Side-chain swaps in a minibinder for an anti-sigma factor antagonist

The target was an anti-sigma factor antagonist from Bacteroidota.

Target sequence: MVLSFEGSLDTGTASFAEAEINKHINAHSKVIFNLDQTKFVSSAGLRVFLATAKKMLGLGGSLKICNANEVVTEILDMSGFSSIMDVQPDLDAAMAAFA

Starting binder sequence: SVSKINIRNGSAKTIKRRLKQHKRLSKEAIKIIKGSSPEEAAALAAYYERVVAAAPPGDDSDEVTFANLFLVAYDISLLL

Co-folded model of the target and the binder:
Amino acid sequence: MVLSFEGSLDTGTASFAEAEINKHINAHSKVIFNLDQTKFVSSAGLRVFLATAKKMLGLGGSLKICNANEVVTEILDMSGFSSIMDVQPDLDAAMAAFA
Amino acid sequence: SVSKINIRNGSAKTIKRRLKQHKRLSKEAIKIIKGSSPEEAAALAAYYERVVAAAPPGDDSDEVTFANLFLVAYDISLLL
């Protein structure tokens, strides 16, 4: 399952994004966040990503992130998120990591 | 299957400003967590959960932004 986010994930869009994400999560889900069209992830957006990762861990699933641009990569690194999340350079790498 | 979530576009100028805010506040949150006992960090986390819960939707203030970033850093510290 690949979920793509176009634009900026911010306080105004975070709950919409969370509701859409939750439609795709079930027991043992394998989910990829493809950020190739994501310009920015706000603090509220990071909380959504973290909540998703924790929920999937509890359900025996796995979440991977790919295609983060320089801005989003810096956000993930500075927040410490990259230390607990599988971040891959592109979609092919993320899909291969599930193999 | 592939699903696309269409969210709001930001300007390059707004994104640059928000990245600076994010970097500053993340550094402060991590510093506080590292300098706190587990009990102190948990108390701060409980406080910041209340700040976020009280905030109106779309609140981009430094206060709410910091609260969210603190909670992210705190939860990550528990996962490691």
């Amino acid at each position: 399952m690949v979920l793509s986010f176009e634009g900026s994930l911010d306080t105004g869009t975070a709950s919409f994004a969370e509701a859409e994400i939750n439609k795709h999560i079930n027991a043992h889900s394998k989910v990829i966040f493809n950020l190739d069209q994501t310009k920015f992830v706000s603090s509220a957006g990071l909380r959504v990503f973290l909540a998703t990762a924790k929920k999937m861990l509890g359900l025996g699933g796995s979440l991977k992130i790919c295609n983060a641009n320089e801005v989003v990569t810096e956000i993930l690194d500075m927040s410490g998120f990259s230390s607990i999340m599988d971040v891959q350079p592109d979609l092919d790498a993320a899909m291969a990591a599930f193999a | 299957s592939v699903s696309k979530i269409n969210i709001r576009n930001g300007s390059a100028k707004t994104i640059k400003r928000r990245l600076k805010q994010h970097k500053r506040l993340s550094k402060e949150a991590i510093k506080i967590i590292k300098g706190s006992s587990p009990e102190e960090a948990a108390a701060l986390a409980a406080y910041y959960e209340r700040v976020v819960a009280a905030a109106p939707p779309g609140d981009d203030s430094d206060e709410v932004t910091f609260a969210n970033l603190f909670l992210v850093a705190y939860d990550i510290s528990l996962l490691l």

All structures and binding effects described here were predicted by computer, and none was measured in a laboratory.

1. The starting binder served as the first template. Asn6Val changed a strand residue that only grazed the target's Glu6 and Phe16. The modelled interface held steady, and the swap was not kept. Valine was just as peripheral, which probably explained the indifference.

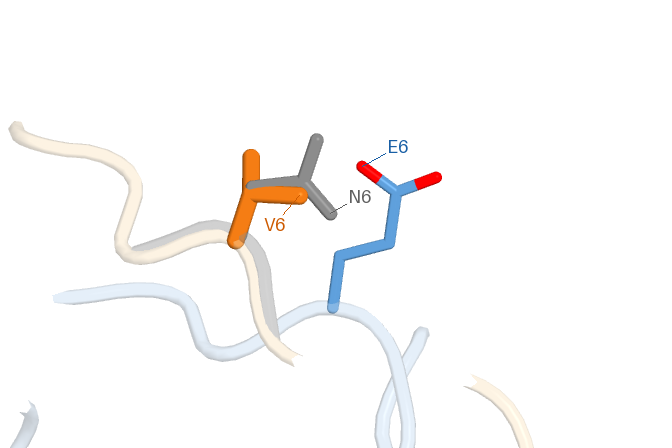
Asn6Val near target Glu6, with the old side chain in gray, the new one in orange and the target in blue. Dashes in these pictures mark polar contacts in a single prediction; the description keeps to bonds found in a majority of the models.

2. Ile5Leu+Arg8His altered a strand residue resting on target Phe5, Phe16 and Glu20, and a loop residue whose backbone hydrogen-bonded to target Ser8. By the model, this mutant was about as likely to bind as the template, which was retained. Leu5 lost Phe16 and His8 lost the Ser8 bond, but the surviving backbone bonds to target Ser4 and Glu6 may have sufficed.

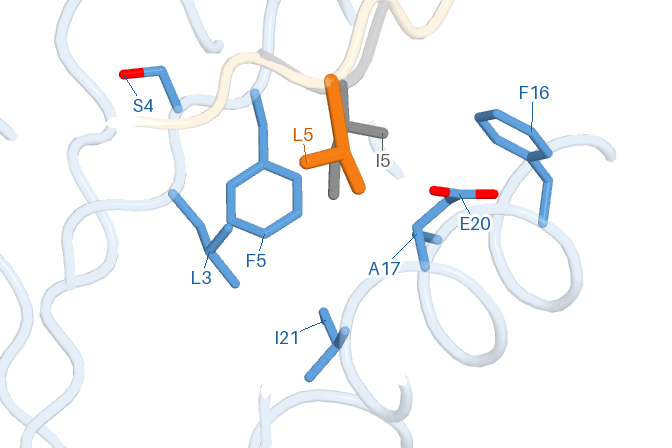
Ile5Leu among target Phe5, Phe16, Glu20 and Ile21.

3. Leu19Pro+Ile30Val fell in the binder's first helix, where Leu19 touched target Val71 and Ile75, and Ile30 skimmed target Met78. The modelled interface deteriorated, and both swaps were dropped. Neither new residue made firm contact. Proline, which disrupts helical hydrogen bonding, was the likelier culprit, though it was not tested alone.

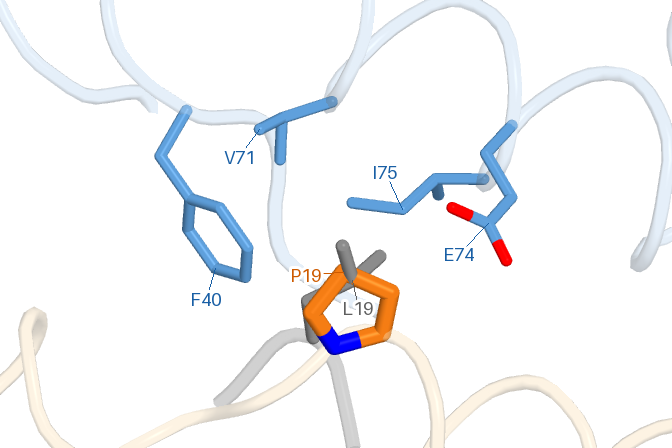
Leu19Pro beside target Phe40, Val71, Glu74 and Ile75.

4. Ile7Leu lay just past the binder's strand, where isoleucine contacted target Glu6, Gly7, Ser8, Leu9 and Thr13. The modelled interface improved, and this mutant became the template. Leu7 kept the backbone bond to Glu6 and also reached target Phe5 and Phe16. Branching farther from the backbone probably let leucine fit against these aromatic rings.

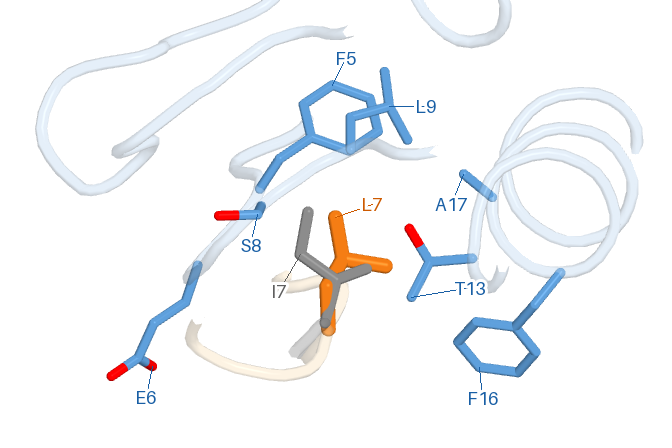
Ile7Leu among target Phe5, Leu9, Thr13 and Phe16.

5. Arg8Leu+Gly10Asn replaced an arginine that paired with target Asp10 and touched Thr13, and a loop glycine lying close to target Ser8. Predicted binding hardly moved, so the template stayed. Leu8 kept Thr13 but lost the salt bridge. Asn10 hydrogen-bonded to Ser8 and binder Arg18 took up Asp10, perhaps in compensation.

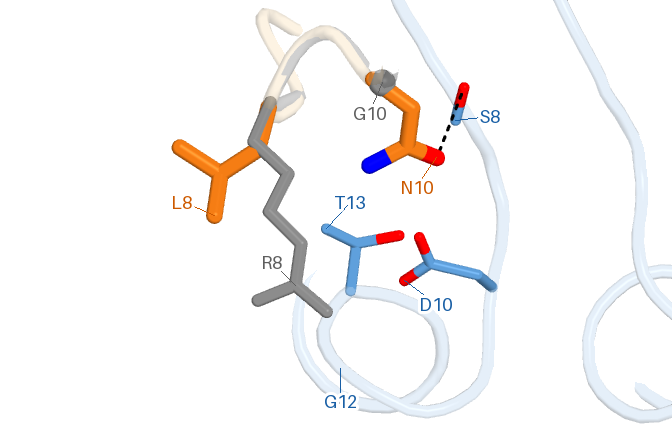
Arg8Leu+Gly10Asn near target Ser8, Asp10 and Thr13.

6. His22Ser shortened a first-helix residue that leaned on target Ile75. The modelled interface was no better or worse, and histidine remained. Ser22 touched target Met78 instead, as did binder Ser26, suggesting an even trade.

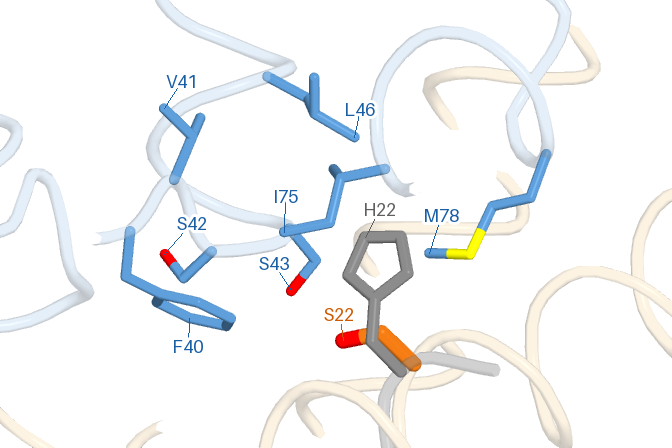
His22Ser with target Phe40, Ser43, Ile75 and Met78.

7. Lys4Arg exchanged the strand lysine that lay against target Glu6 and formed a salt bridge with it. The model rated binding about equally likely, and the swap was set aside. Arginine kept the charge but lost the bridge, implying that this pairing was dispensable.

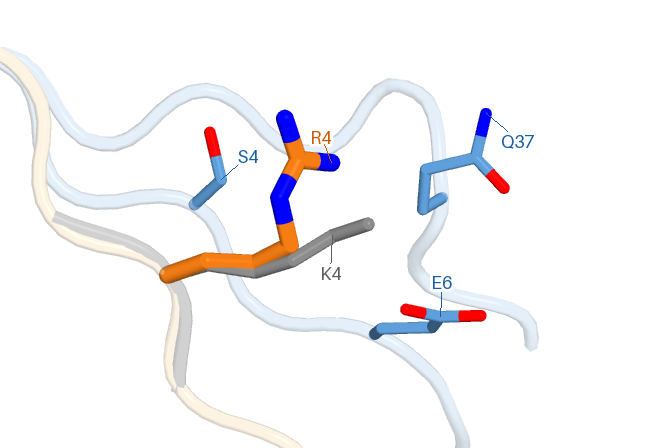
Lys4Arg beside target Ser4, Glu6 and Gln37.

8. Ile30Lys put a charge on the first helix, where isoleucine had made only glancing contact with target Met78. The modelled interface stayed level, leaving the template unchanged. Lysine hydrogen-bonded to the Met78 backbone and touched target Ser79. Such a bond may have gained little over bonding to water.

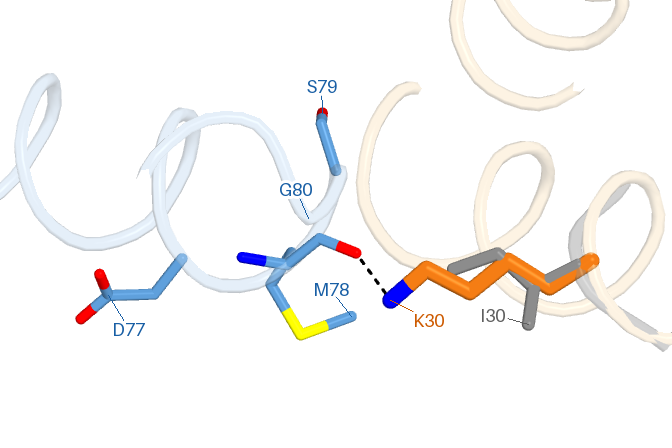
Ile30Lys near target Met78 and Ser79.

9. Leu7Thr+Pro57Ser changed the leucine nestled against target Phe5, Leu9 and Phe16, and a loop proline that brushed target Thr11. This mutant was less likely to bind, by the model, and was discarded. Thr7 added hydrogen bonds to the target backbone at Glu6 and Ser8 but lost both phenylalanines, while Ser57 remained marginal. Lost hydrophobic contact seemed the likeliest cause, although a looser loop could have contributed.

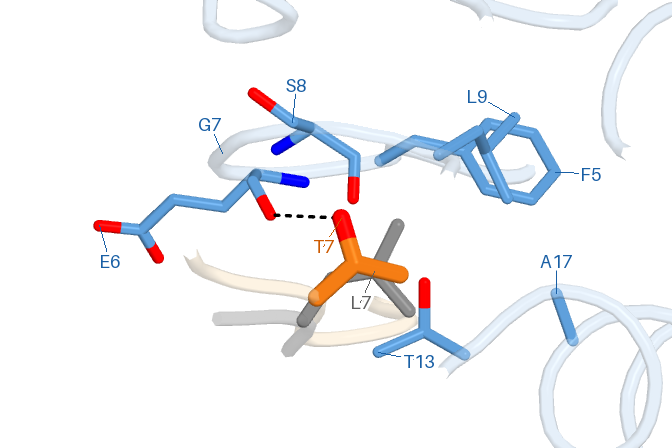
Leu7Thr among target Phe5, Glu6, Ser8, Leu9 and Thr13.

10. Asn68Glu altered a third-helix residue that touched target Ser43 and hydrogen-bonded to target Arg47. The predicted chance of binding was much the same, and asparagine was kept. Glu68 bonded to Ser43 and touched target Ala44 and Arg47 without forming a salt bridge. Binder Leu71 lost Arg47, so gains and losses may have cancelled.

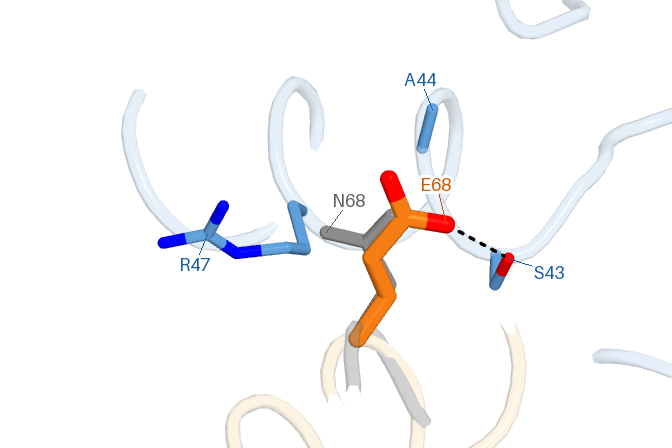
Asn68Glu beside target Ser43, Ala44 and Arg47.

11. Ile5Asn+Lys23Trp replaced the strand isoleucine on target Phe5, Phe16 and Glu20, and a helical lysine that touched target Met78 and paired with Glu74. The modelled interface deteriorated, so the template stood. Asn5 kept its backbone bonds but lost Phe16, and Trp23 retained only Met78. Leu5 had also lost Phe16 without apparent cost, so asparagine's polarity or the change at binder position 23 offered better explanations, which this mutant could not separate.

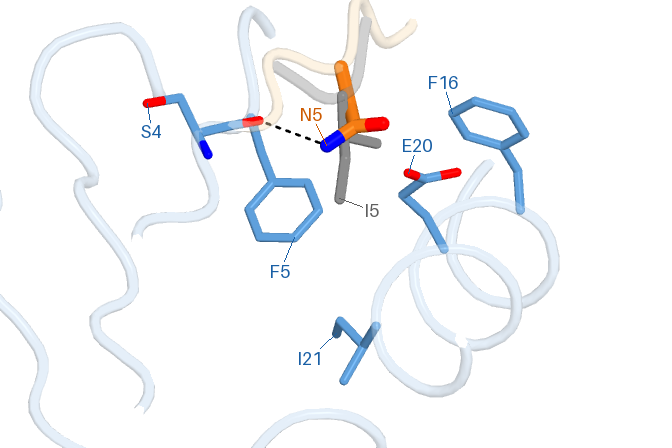
Ile5Asn with target Ser4, Phe5, Phe16 and Glu20.

12. Ser1Ile+His22Met changed the binder's first residue, backbone-bonded to target Val2, and the histidine against target Ile75. By the model, binding became less likely, and neither swap was kept. Ile1 added target Met1, while Met22 traded Ile75 for target Phe40, Ser42, Ser43 and Met78. Binder Asp59 lost a bond to target Thr11, but that had been tolerated in mutant 10, and the contacts left the decline unexplained.

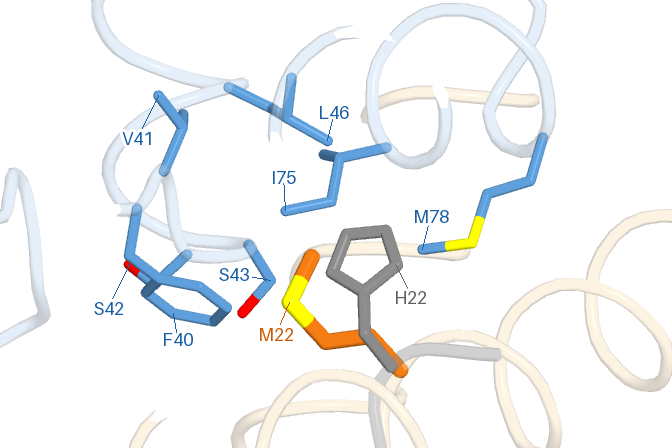
His22Met among target Phe40, Ser42, Ser43, Ile75 and Met78.

13. Lys4Asp+Ile76Phe reversed the charge facing target Glu6 and enlarged a third-helix residue touching target Gly80 and Ile84. The pair was rejected because the modelled interface deteriorated. Asp4 lost the salt bridge; Phe76 added target Leu50, Ser79 and Phe81, while binder Leu79 lost Ile84. Since Arg4 had shed the bridge harmlessly, charge repulsion or crowding by the ring seemed more plausible causes.

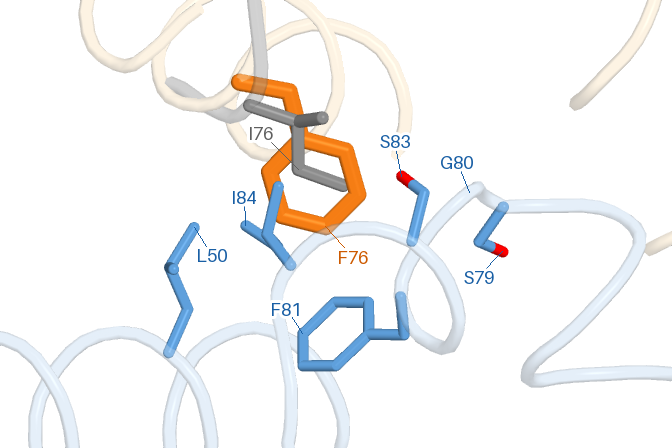
Ile76Phe among target Leu50, Gly80, Phe81 and Ile84.

14. Asp60His changed a loop residue that scarcely reached target Thr11. The modelled interface neither improved nor deteriorated, and the template was retained. Histidine settled against target Asp10, apparently too peripheral a contact to matter.

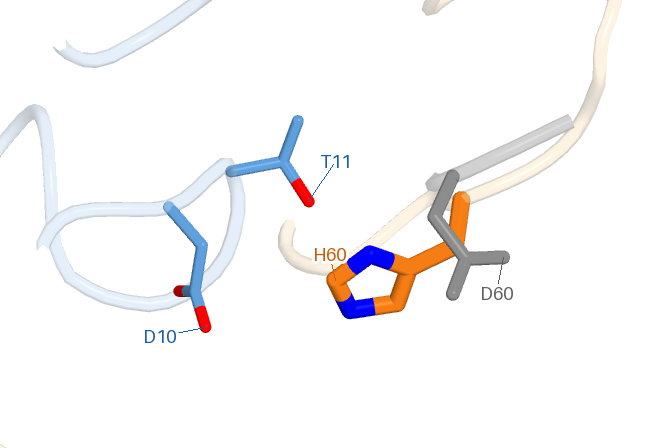
Asp60His near target Asp10 and Thr11.

15. Leu19Met placed a more flexible side chain where leucine met target Val71 and Ile75. Binding was about as likely as before, by the model, and the swap was not adopted. Methionine kept Ile75 and exchanged Val71 for target Glu74, probably a contact of similar worth.

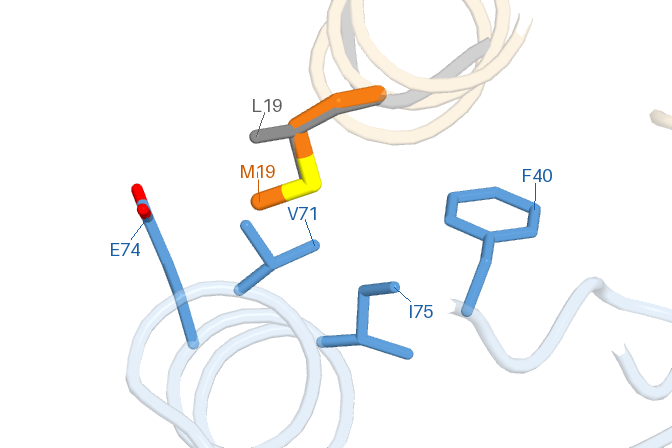
Leu19Met beside target Val71, Glu74 and Ile75.

16. Ser3Ile+Ile5Val changed two strand residues backbone-bonded to target Val2, Ser4 and Glu6, with Ile5 also touching target Phe5, Phe16 and Glu20. The modelled interface fared about the same, and neither was carried forward. Ile3 added target Met1 and His24, and Val5 kept isoleucine's partners. Both residues suit strands, which may explain why the pairing survived.

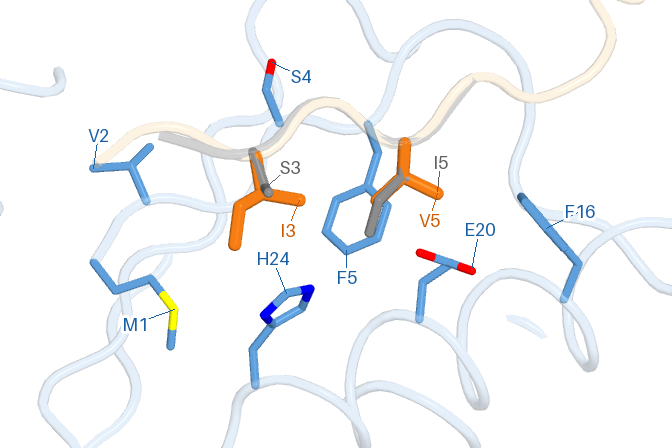
Ser3Ile+Ile5Val with target Met1, Phe5, Phe16, Glu20 and His24.

17. Gly10Leu+Leu79Met replaced the loop glycine near target Ser8 and a third-helix leucine on target Ile84. The mutant was more likely to bind, by the model, and became the template. Leu10 rested against Ser8, Met79 kept Ile84, and binder Ile15 gained target Lys39. A firmer loop or a better fit at Ile84 might have helped, but neither swap was tested alone.

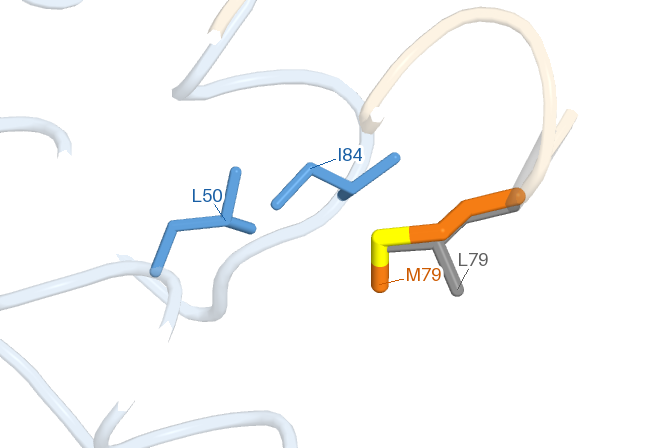
Leu79Met near target Leu50 and Ile84.

18. Leu19Lys introduced a charge where the first-helix leucine touched target Val71 and Ile75. The modelled interface improved, and the swap was kept. Lysine gave up Ile75, retained Val71 and formed a salt bridge with target Glu74. Binder His22 also gained target Phe40, Ser42 and a bond to the Ser43 backbone, while losing one to Ser79. Methionine had reached Glu74 without benefit, so the charge probably mattered.

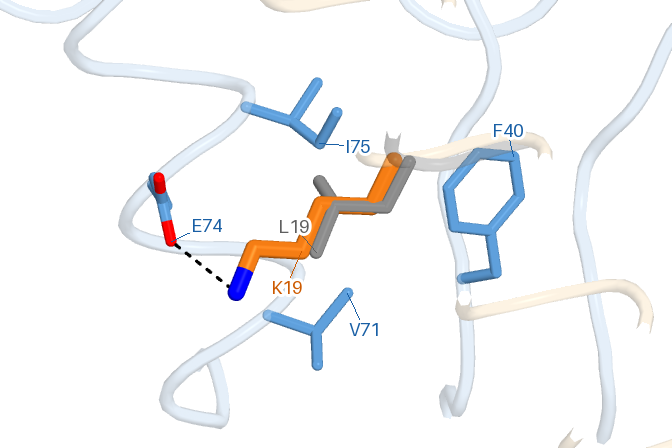
Leu19Lys beside target Phe40, Val71, Glu74 and Ile75.

The best design overall carried Ile7Leu+Gly10Leu+Leu19Lys+Leu79Met. By the model, it was far more likely to bind than the starting binder, and its interface was predicted with confidence.

Final sequence: SVSKINLRNLSAKTIKRRKKQHKRLSKEAIKIIKGSSPEEAAALAAYYERVVAAAPPGDDSDEVTFANLFLVAYDISLML

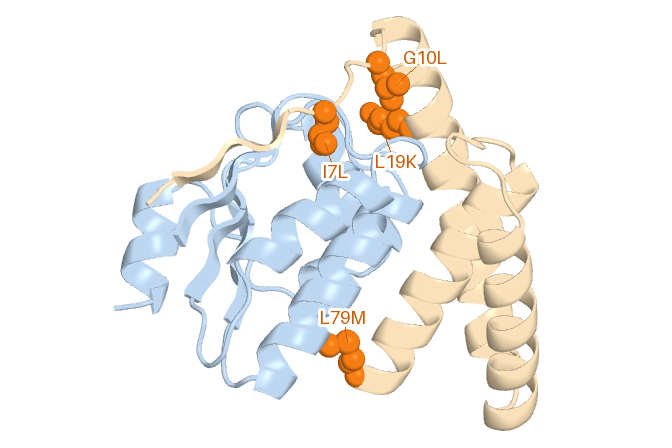
The whole final complex, with the target in pale blue, the binder in pale orange and the side chains that differ from the start as orange spheres.

The predictions favored a binder strand paired with the target backbone from Val2 to Glu6, with hydrophobic side chains at binder positions 5 and 7 covering target Phe5 and Phe16. Isoleucine, leucine and valine all served at 5, while leucine did best at 7. On the binder's first helix, they favored lysine at 19, whose long chain touched target Val71 while its charge met Glu74, alongside His22 against target Phe40 and Ile75.

The binder's third helix supplied aliphatic side chains at 72 and 76 for target Leu46, Phe81 and Ile84, while binder Glu49 and Asp75 paired with target Arg47 and Lys54, although of these only 76 was varied. Binder Leu10 and Met79 were favored as a pair.

The changes to avoid, each seen only in a double mutant, were polar residues at binder positions 5 or 7, proline at 19, aspartate at 4, aromatics at 23 or 76, and Ile1 combined with Met22. Extra contacts alone did not reliably improve predicted binding.